Reading a nanobody interface with an IclR-ED domain protein

The binder, a nanobody, covers a patch of helices, loops and a little strand on an IclR-ED domain-containing protein from Amycolatopsis acidicola. Every structure and outcome here is a computed prediction, with no assay behind it.

Target sequence: MLSVVIQLGGGRPLHGSAVGKLIAAYNPDLEARALGASRLEQFTAFTLTNRDQLRVEYAAIRDQAYSISDGESVEGIIGLATPVIDASGTVIAAVHICAPRGRLAPDRRPMVLTQMLQTGVQISRQLGAPDDTLPDTTLDTVIASEERRASAS

Starting nanobody: EVQLVESGGGLVQAGGSLRLSCAASGRTSSIKAMGWFRQAPGKERTFVARINWDSGSTYYADSVKGRFTISRDNAKNTVYLQMNSLKPEDTAIYYCAASPTKIGMNPFDYWGQGTQVTVSS

Predicted starting complex, target first:
Amino acid sequence: MLSVVIQLGGGRPLHGSAVGKLIAAYNPDLEARALGASRLEQFTAFTLTNRDQLRVEYAAIRDQAYSISDGESVEGIIGLATPVIDASGTVIAAVHICAPRGRLAPDRRPMVLTQMLQTGVQISRQLGAPDDTLPDTTLDTVIASEERRASAS
Amino acid sequence: EVQLVESGGGLVQAGGSLRLSCAASGRTSSIKAMGWFRQAPGKERTFVARINWDSGSTYYADSVKGRFTISRDNAKNTVYLQMNSLKPEDTAIYYCAASPTKIGMNPFDYWGQGTQVTVSS
């Protein structure tokens, strides 16, 4: 299901959900809160609860401009998120899709992520985001990012 | 890996000027934005200025608009902060920062050691 999720002041887990990870990766105070927490709750066997792994994940999100939660919040569920940027240049929301793993196979994700990035940019422009703070929205860019992710794991 | 080295800090009288420099080395091809932050004693680090590397677009905190100018020399992988009409309130450690992403205004992964700017009245 496609949605736009506004996360003001927390709500979704910053280390387990696609939206939470995306927002934390682009908001230093939220990233610091997640990395400094005394305990990172384990929602599933796949949740990132090692702080070094989580730091690497946030840096990867900043590099690729999207977030993936593959079973990290709910087992068997894939979450995707791309940024929505306001007039101040702040990532304040995310375009979000959540689906069972079987309906969102890895070979389909680059095209879905590209469409989500394009949607996020359209919304961001309507909100007055500065044009040169917006992500690239081409399929080739997303394919390259997914190849970098696969190589790093 | 990107390394950032600031220079140009010092003591200056109110109303005076200083020019800070920040040289980037290492994997500089990954840099998409650079900026300046400052930290006054006992306070949190705050944004001062940002320049997007490819476009050259600049952004400033309201407190420095019209007085400070950020600029770049892409050939030298260097950014500058020209600080004019300095006030005692500008006293802080100034940090250079670099980001591998143009997205948003605040996410910076690389930081310099800082250079002290002291403005006396």

Numbering runs sequentially along each chain. The binder's CDR3 loop reaches target Y26, P28, R62, G89 and the stretch from T133 to D136, while CDR2 meets P130 and D132. Each candidate is compared with the working design, the best so far, and every replacement is in the binder.

1. In CDR3, I103 packs against target Y26, A65 and P135. What does the larger, aromatic side chain of I103F do there? Result: It is predicted to be severely damaging. No reliable pose emerges, and the likely reason is that a rigid ring needs more room than this nonpolar site offers.

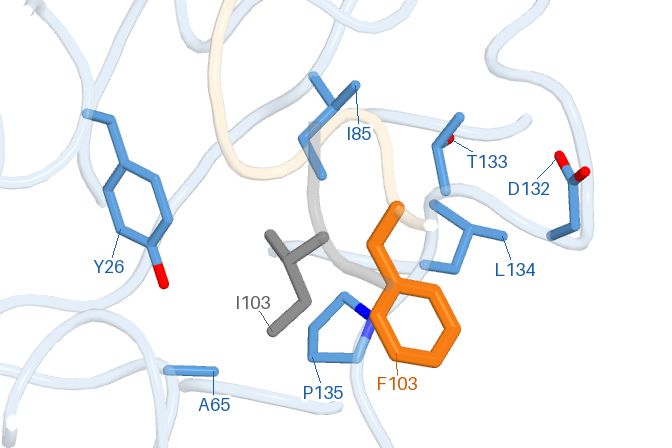
I103F near target Y26, A65 and P135, with the old side chain gray, the new one orange and target residues blue. Here and below, any dashes link polar atoms that lie close in one sampled model; a bond that most other predictions lack is treated as absent in the text.

2. G104 makes a backbone-to-backbone hydrogen bond with target T133. How does G104I fare? Result: The replacement is expected to hurt badly. The complex cannot be modelled with confidence. Glycine probably allows a close approach, or a backbone shape, that branched isoleucine cannot match.

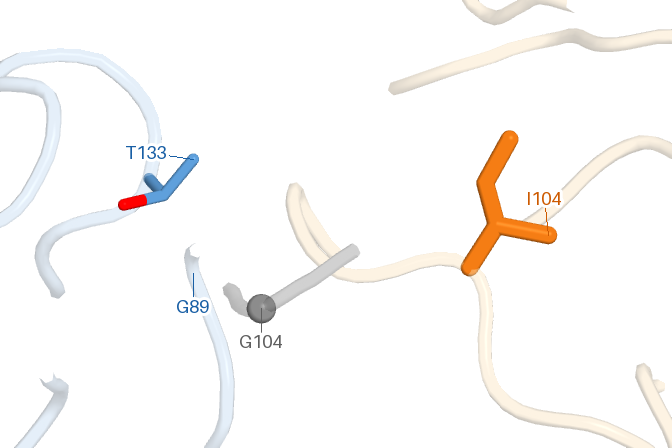
G104I laid onto the earlier design's pose, with target G89 and T133.

3. K102 hydrogen-bonds to the backbone of target L134 and forms a salt bridge with D136. What follows from K102F? Result: This candidate is predicted to be damaging. Its pose is uncertain, so the cause is too, though a bulky ring may sit poorly beside this polar stretch.

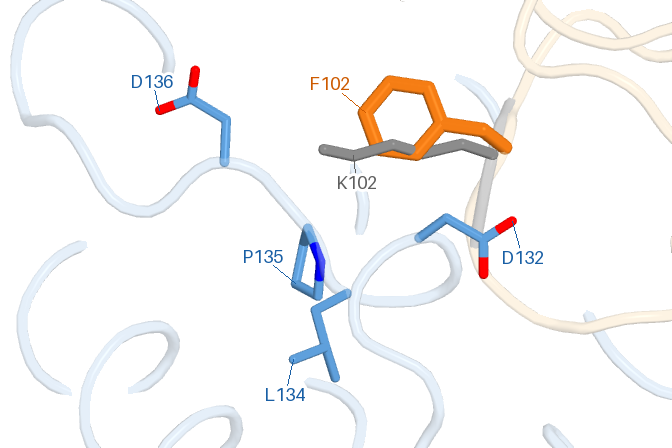
K102F with target D132, L134, P135 and D136.

4. M105 rests on target G89, and their backbones share a hydrogen bond. What happens with the small, polar side chain of M105S? Result: Serine is expected to hurt, and no dependable pose is found. It could in principle make the same backbone bond, which suggests that methionine's side chain matters.

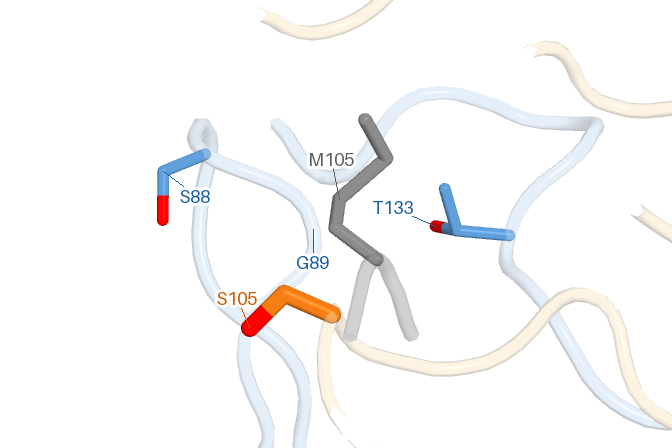
M105S with target S88, G89 and T133.

5. M105A puts a small but nonpolar residue in place of the same methionine against target G89. How does it compare with the working design? Result: It too is predicted to be damaging, again without a trustworthy pose. Serine and alanine are both short, so lost nonpolar bulk is the likely common cause.

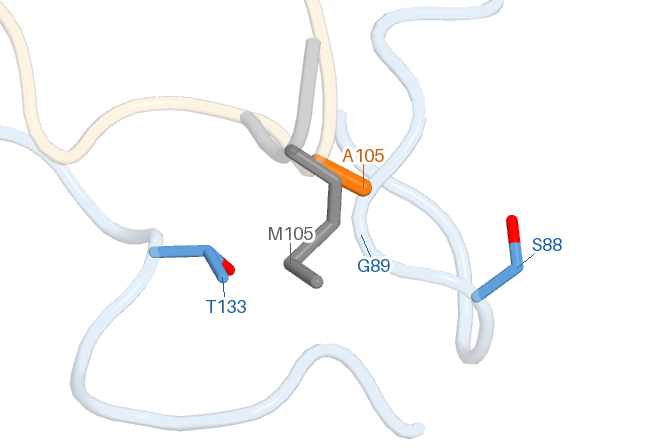
M105A with target S88, G89 and T133.

6. I103V removes one carbon from the side chain touching target Y26, A65 and P135. What is the effect? Result: Valine is expected to help, and it enters the working design. V103 keeps Y26 and P135 but no longer reaches A65. Taken with phenylalanine, this suggests a tight site where a compact side chain settles more easily.

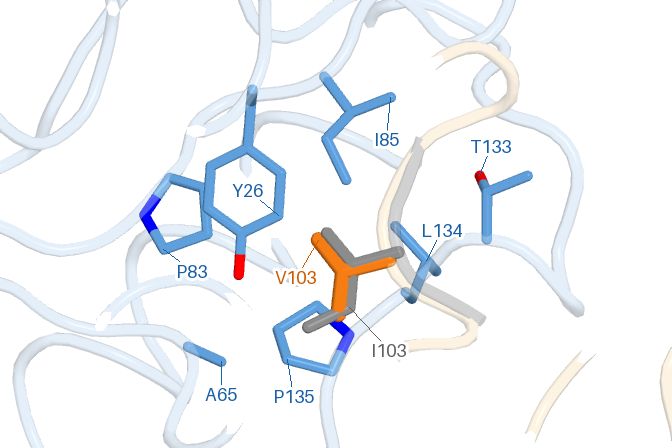
I103V with target Y26, A65, P83, I85 and P135.

7. D109, in CDR3, forms a salt bridge with target R62. What comes of exchanging charge for a ring in D109F? Result: The exchange is predicted to be advantageous and is carried forward. F109 packs against P28 and R62, and binder T101 gains contact with Y26, although binder N52 and S57 each lose a hydrogen bond to D132. An aromatic face suits both proline and arginine, and that packing apparently outweighs the salt bridge.

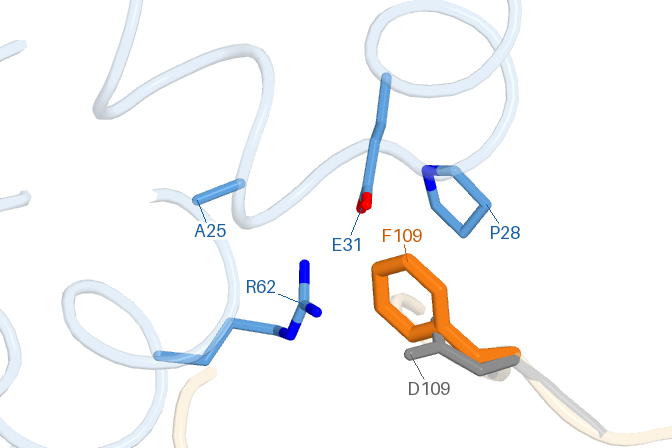
D109F with target A25, P28, E31 and R62, the old binder laid onto the new pose.

8. R50, in CDR2, only grazes target D132 and T133. R50K keeps its positive charge, so what changes? Result: Lysine is expected to hurt. It makes equally faint contact, while binder N52 and S57 stop packing against D132. Arginine's broad charged tip may serve this acidic spot better, though the direct contacts explain little.

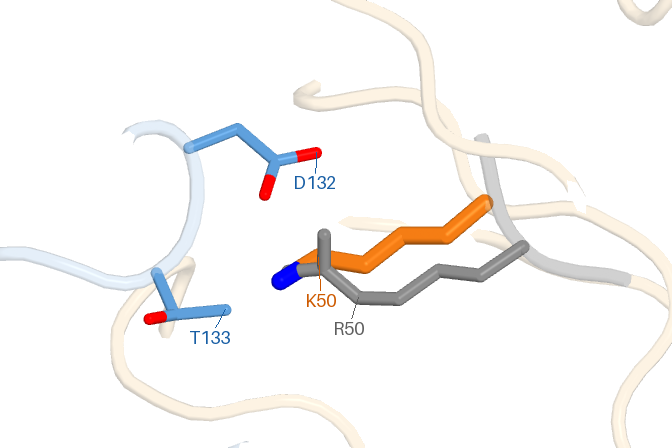
R50K with target D132 and T133.

9. In the working design, CDR3 residue N106 hydrogen-bonds to target T90. How does the shorter N106S do? Result: The prediction is that it is damaging. S106 merely brushes Y26, P28, G89 and T90, and the hydrogen bond is gone. Serine probably lacks the reach of asparagine's amide.

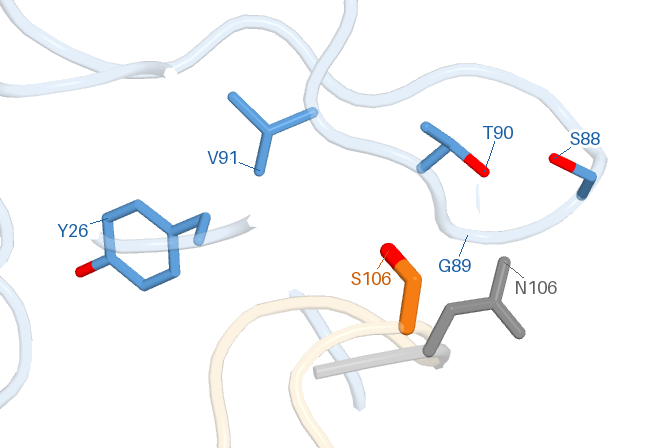
N106S with target Y26, S88, G89, T90 and V91.

10. S57, in CDR2, lies against target D132. What does the much larger S57W bring? Result: Tryptophan is predicted to be tolerated, with no clear gain, so serine stays. W57 hydrogen-bonds to D132 and packs against D132 and T133. Binder N52, meanwhile, trades its packing and hydrogen bond with D132 for a bond to that residue's backbone, so gains and losses may cancel.

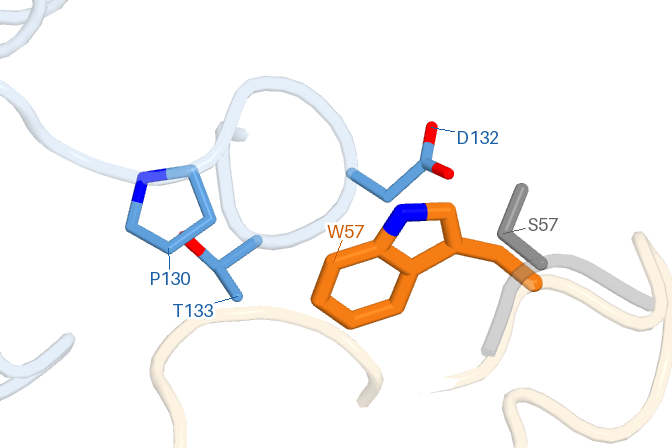
S57W with target P130, D132 and T133.

11. R50E reverses the charge of the arginine that lightly touches target D132 and T133. What is the consequence? Result: The reversal is expected to hurt greatly, leaving no credible pose. Repulsion from D132 is the likely reason, and would explain why glutamate costs more than lysine.

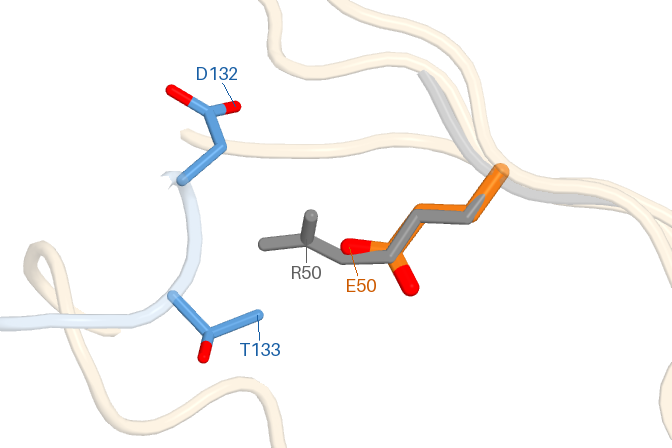
R50E laid onto the earlier design's pose, with target D132 and T133.

12. V103 sits against target Y26 and P135. How does the long, charged side chain of V103K fare? Result: It is predicted to be highly damaging, and the binder cannot be placed reliably. Lysine would probably force both length and charge into a small nonpolar space.

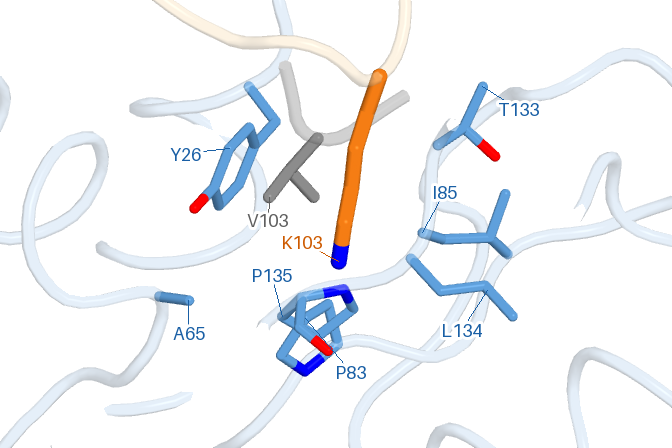
V103K laid onto the earlier design's pose, with target Y26, A65, I85 and P135.

13. M105 now packs against target G89 and T133 and retains its backbone bond to G89. What does M105L do? Result: Leucine is predicted to be tolerated, leaving the outlook about the same, and methionine remains. L105 preserves those contacts and adds P130. With serine and alanine, this points to a need for a sizeable nonpolar side chain.

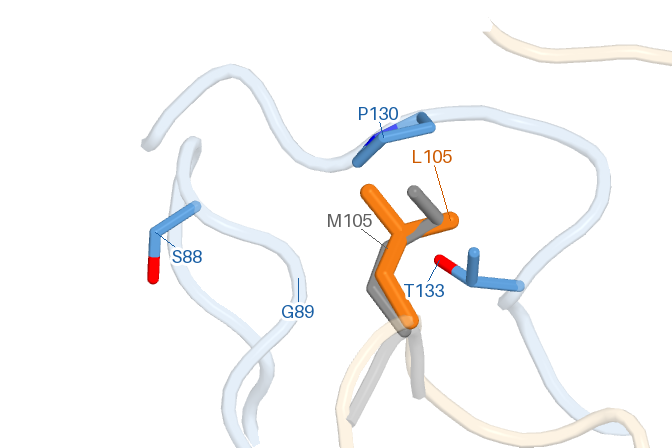
M105L with target S88, G89, P130 and T133.

14. K102 still has its hydrogen bond to the target's L134 backbone and its salt bridge with D136. What happens with the short, uncharged K102T? Result: Threonine is expected to help greatly and joins the working design. T102 itself hardly touches D132 and T133. Elsewhere, binder Y59 and M105 gain packing on D132 as N52 and S57 lose contacts there, and N106 gains a hydrogen bond to the backbone of target S88. The benefit seems indirect: a compact residue may let the loop reseat in a way that lysine and phenylalanine do not.

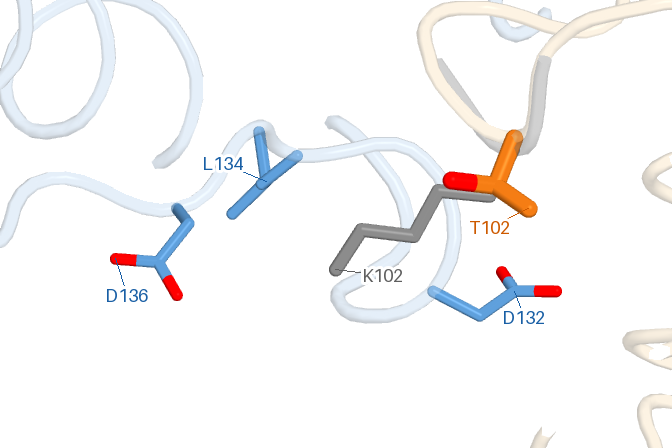
K102T with target D132, L134 and D136.

15. N106 now hydrogen-bonds to target S88, G89 and T90 and packs against the first two. N106D keeps its shape but adds a negative charge, with what effect? Result: Aspartate is predicted to be very damaging. D106 contacts only T90. Its side chain cannot donate hydrogen bonds as an amide does, so this loop probably needs both asparagine's reach and its donor group.

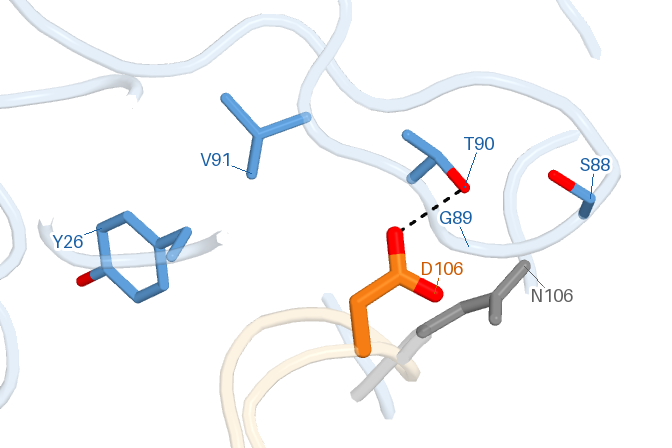
N106D with target Y26, S88, G89, T90 and V91.

16. T101, in CDR3, packs against target Y26 and R62 and hydrogen-bonds to the R62 backbone. How does T101R compare? Result: Arginine is expected to hurt considerably. R101 touches both residues but bonds to the Y26 backbone instead, and binder N106 loses its hydrogen bonds to S88. A long, positive side chain beside R62 may push the loop out of place.

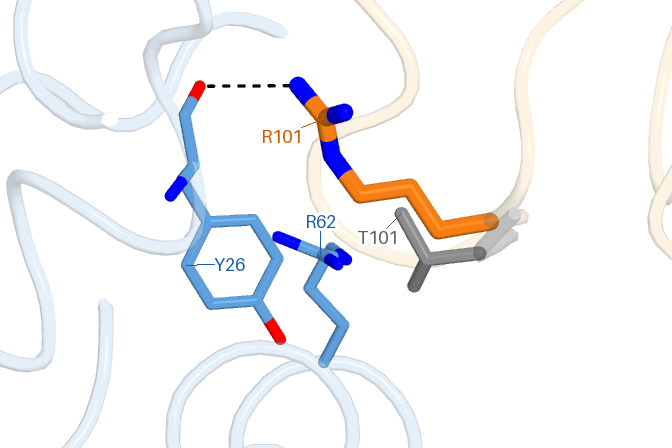
T101R with target Y26 and R62.

17. P107, in CDR3, rests against target P28. What comes of P107F? Result: This replacement is predicted to be strongly damaging. F107 touches N27, P28 and T90, but binder Y59 loses P130, M105 loses T133, and N106 loses its bond to the S88 backbone. Proline probably holds the loop in a shape that supports these other contacts.

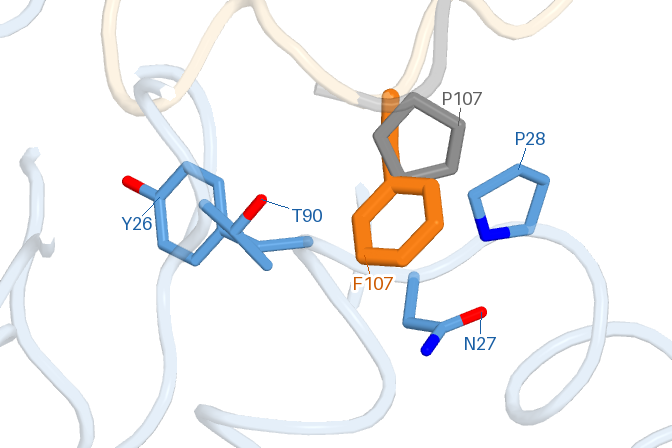
P107F with target Y26, N27, P28 and T90.

The best design overall is candidate 14, carrying K102T/I103V/D109F. It is predicted to bind far better than the starting nanobody, with a confidently modelled interface.

Final sequence: EVQLVESGGGLVQAGGSLRLSCAASGRTSSIKAMGWFRQAPGKERTFVARINWDSGSTYYADSVKGRFTISRDNAKNTVYLQMNSLKPEDTAIYYCAASPTTVGMNPFFYWGQGTQVTVSS

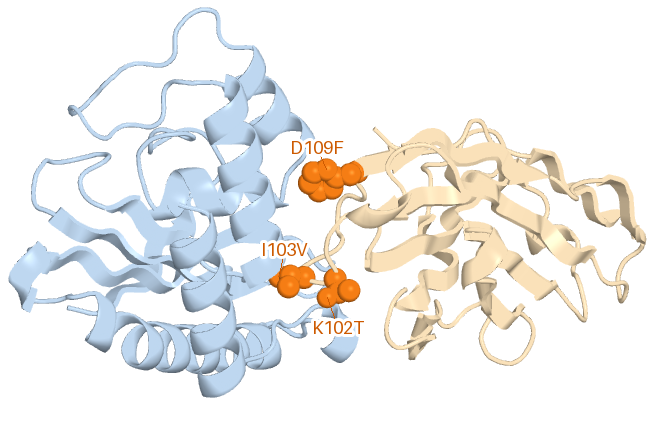
The final complex, with the target pale blue, the binder pale orange and side chains that differ from the start as orange spheres.

For this target, the predictions favor an interface carried mainly by a closely fitted CDR3. On one side, binder T101 meets target Y26 and R62, an aromatic F109 covers Y26, P28 and R62, and P107 rests on P28. In the middle, they favor compact threonine at 102, small nonpolar valine at 103 against Y26 and P135, and glycine at 104 against the T133 backbone. Position 105 suits methionine or leucine, and 106 suits asparagine, whose amide engages the target's S88 to T90 loop. In CDR2, R50 forms a salt bridge with target D132 in the final model, Y59 packs on P130 and D132, and position 57 accepts serine or tryptophan.

The predictions argue against long or bulky replacements at binder positions 101 to 104 and 107, short side chains at 105 and 106, lysine at 50, and negative charge at 50 or 106. They favor the fit of the whole loop over keeping every salt bridge or adding contacts at a single position.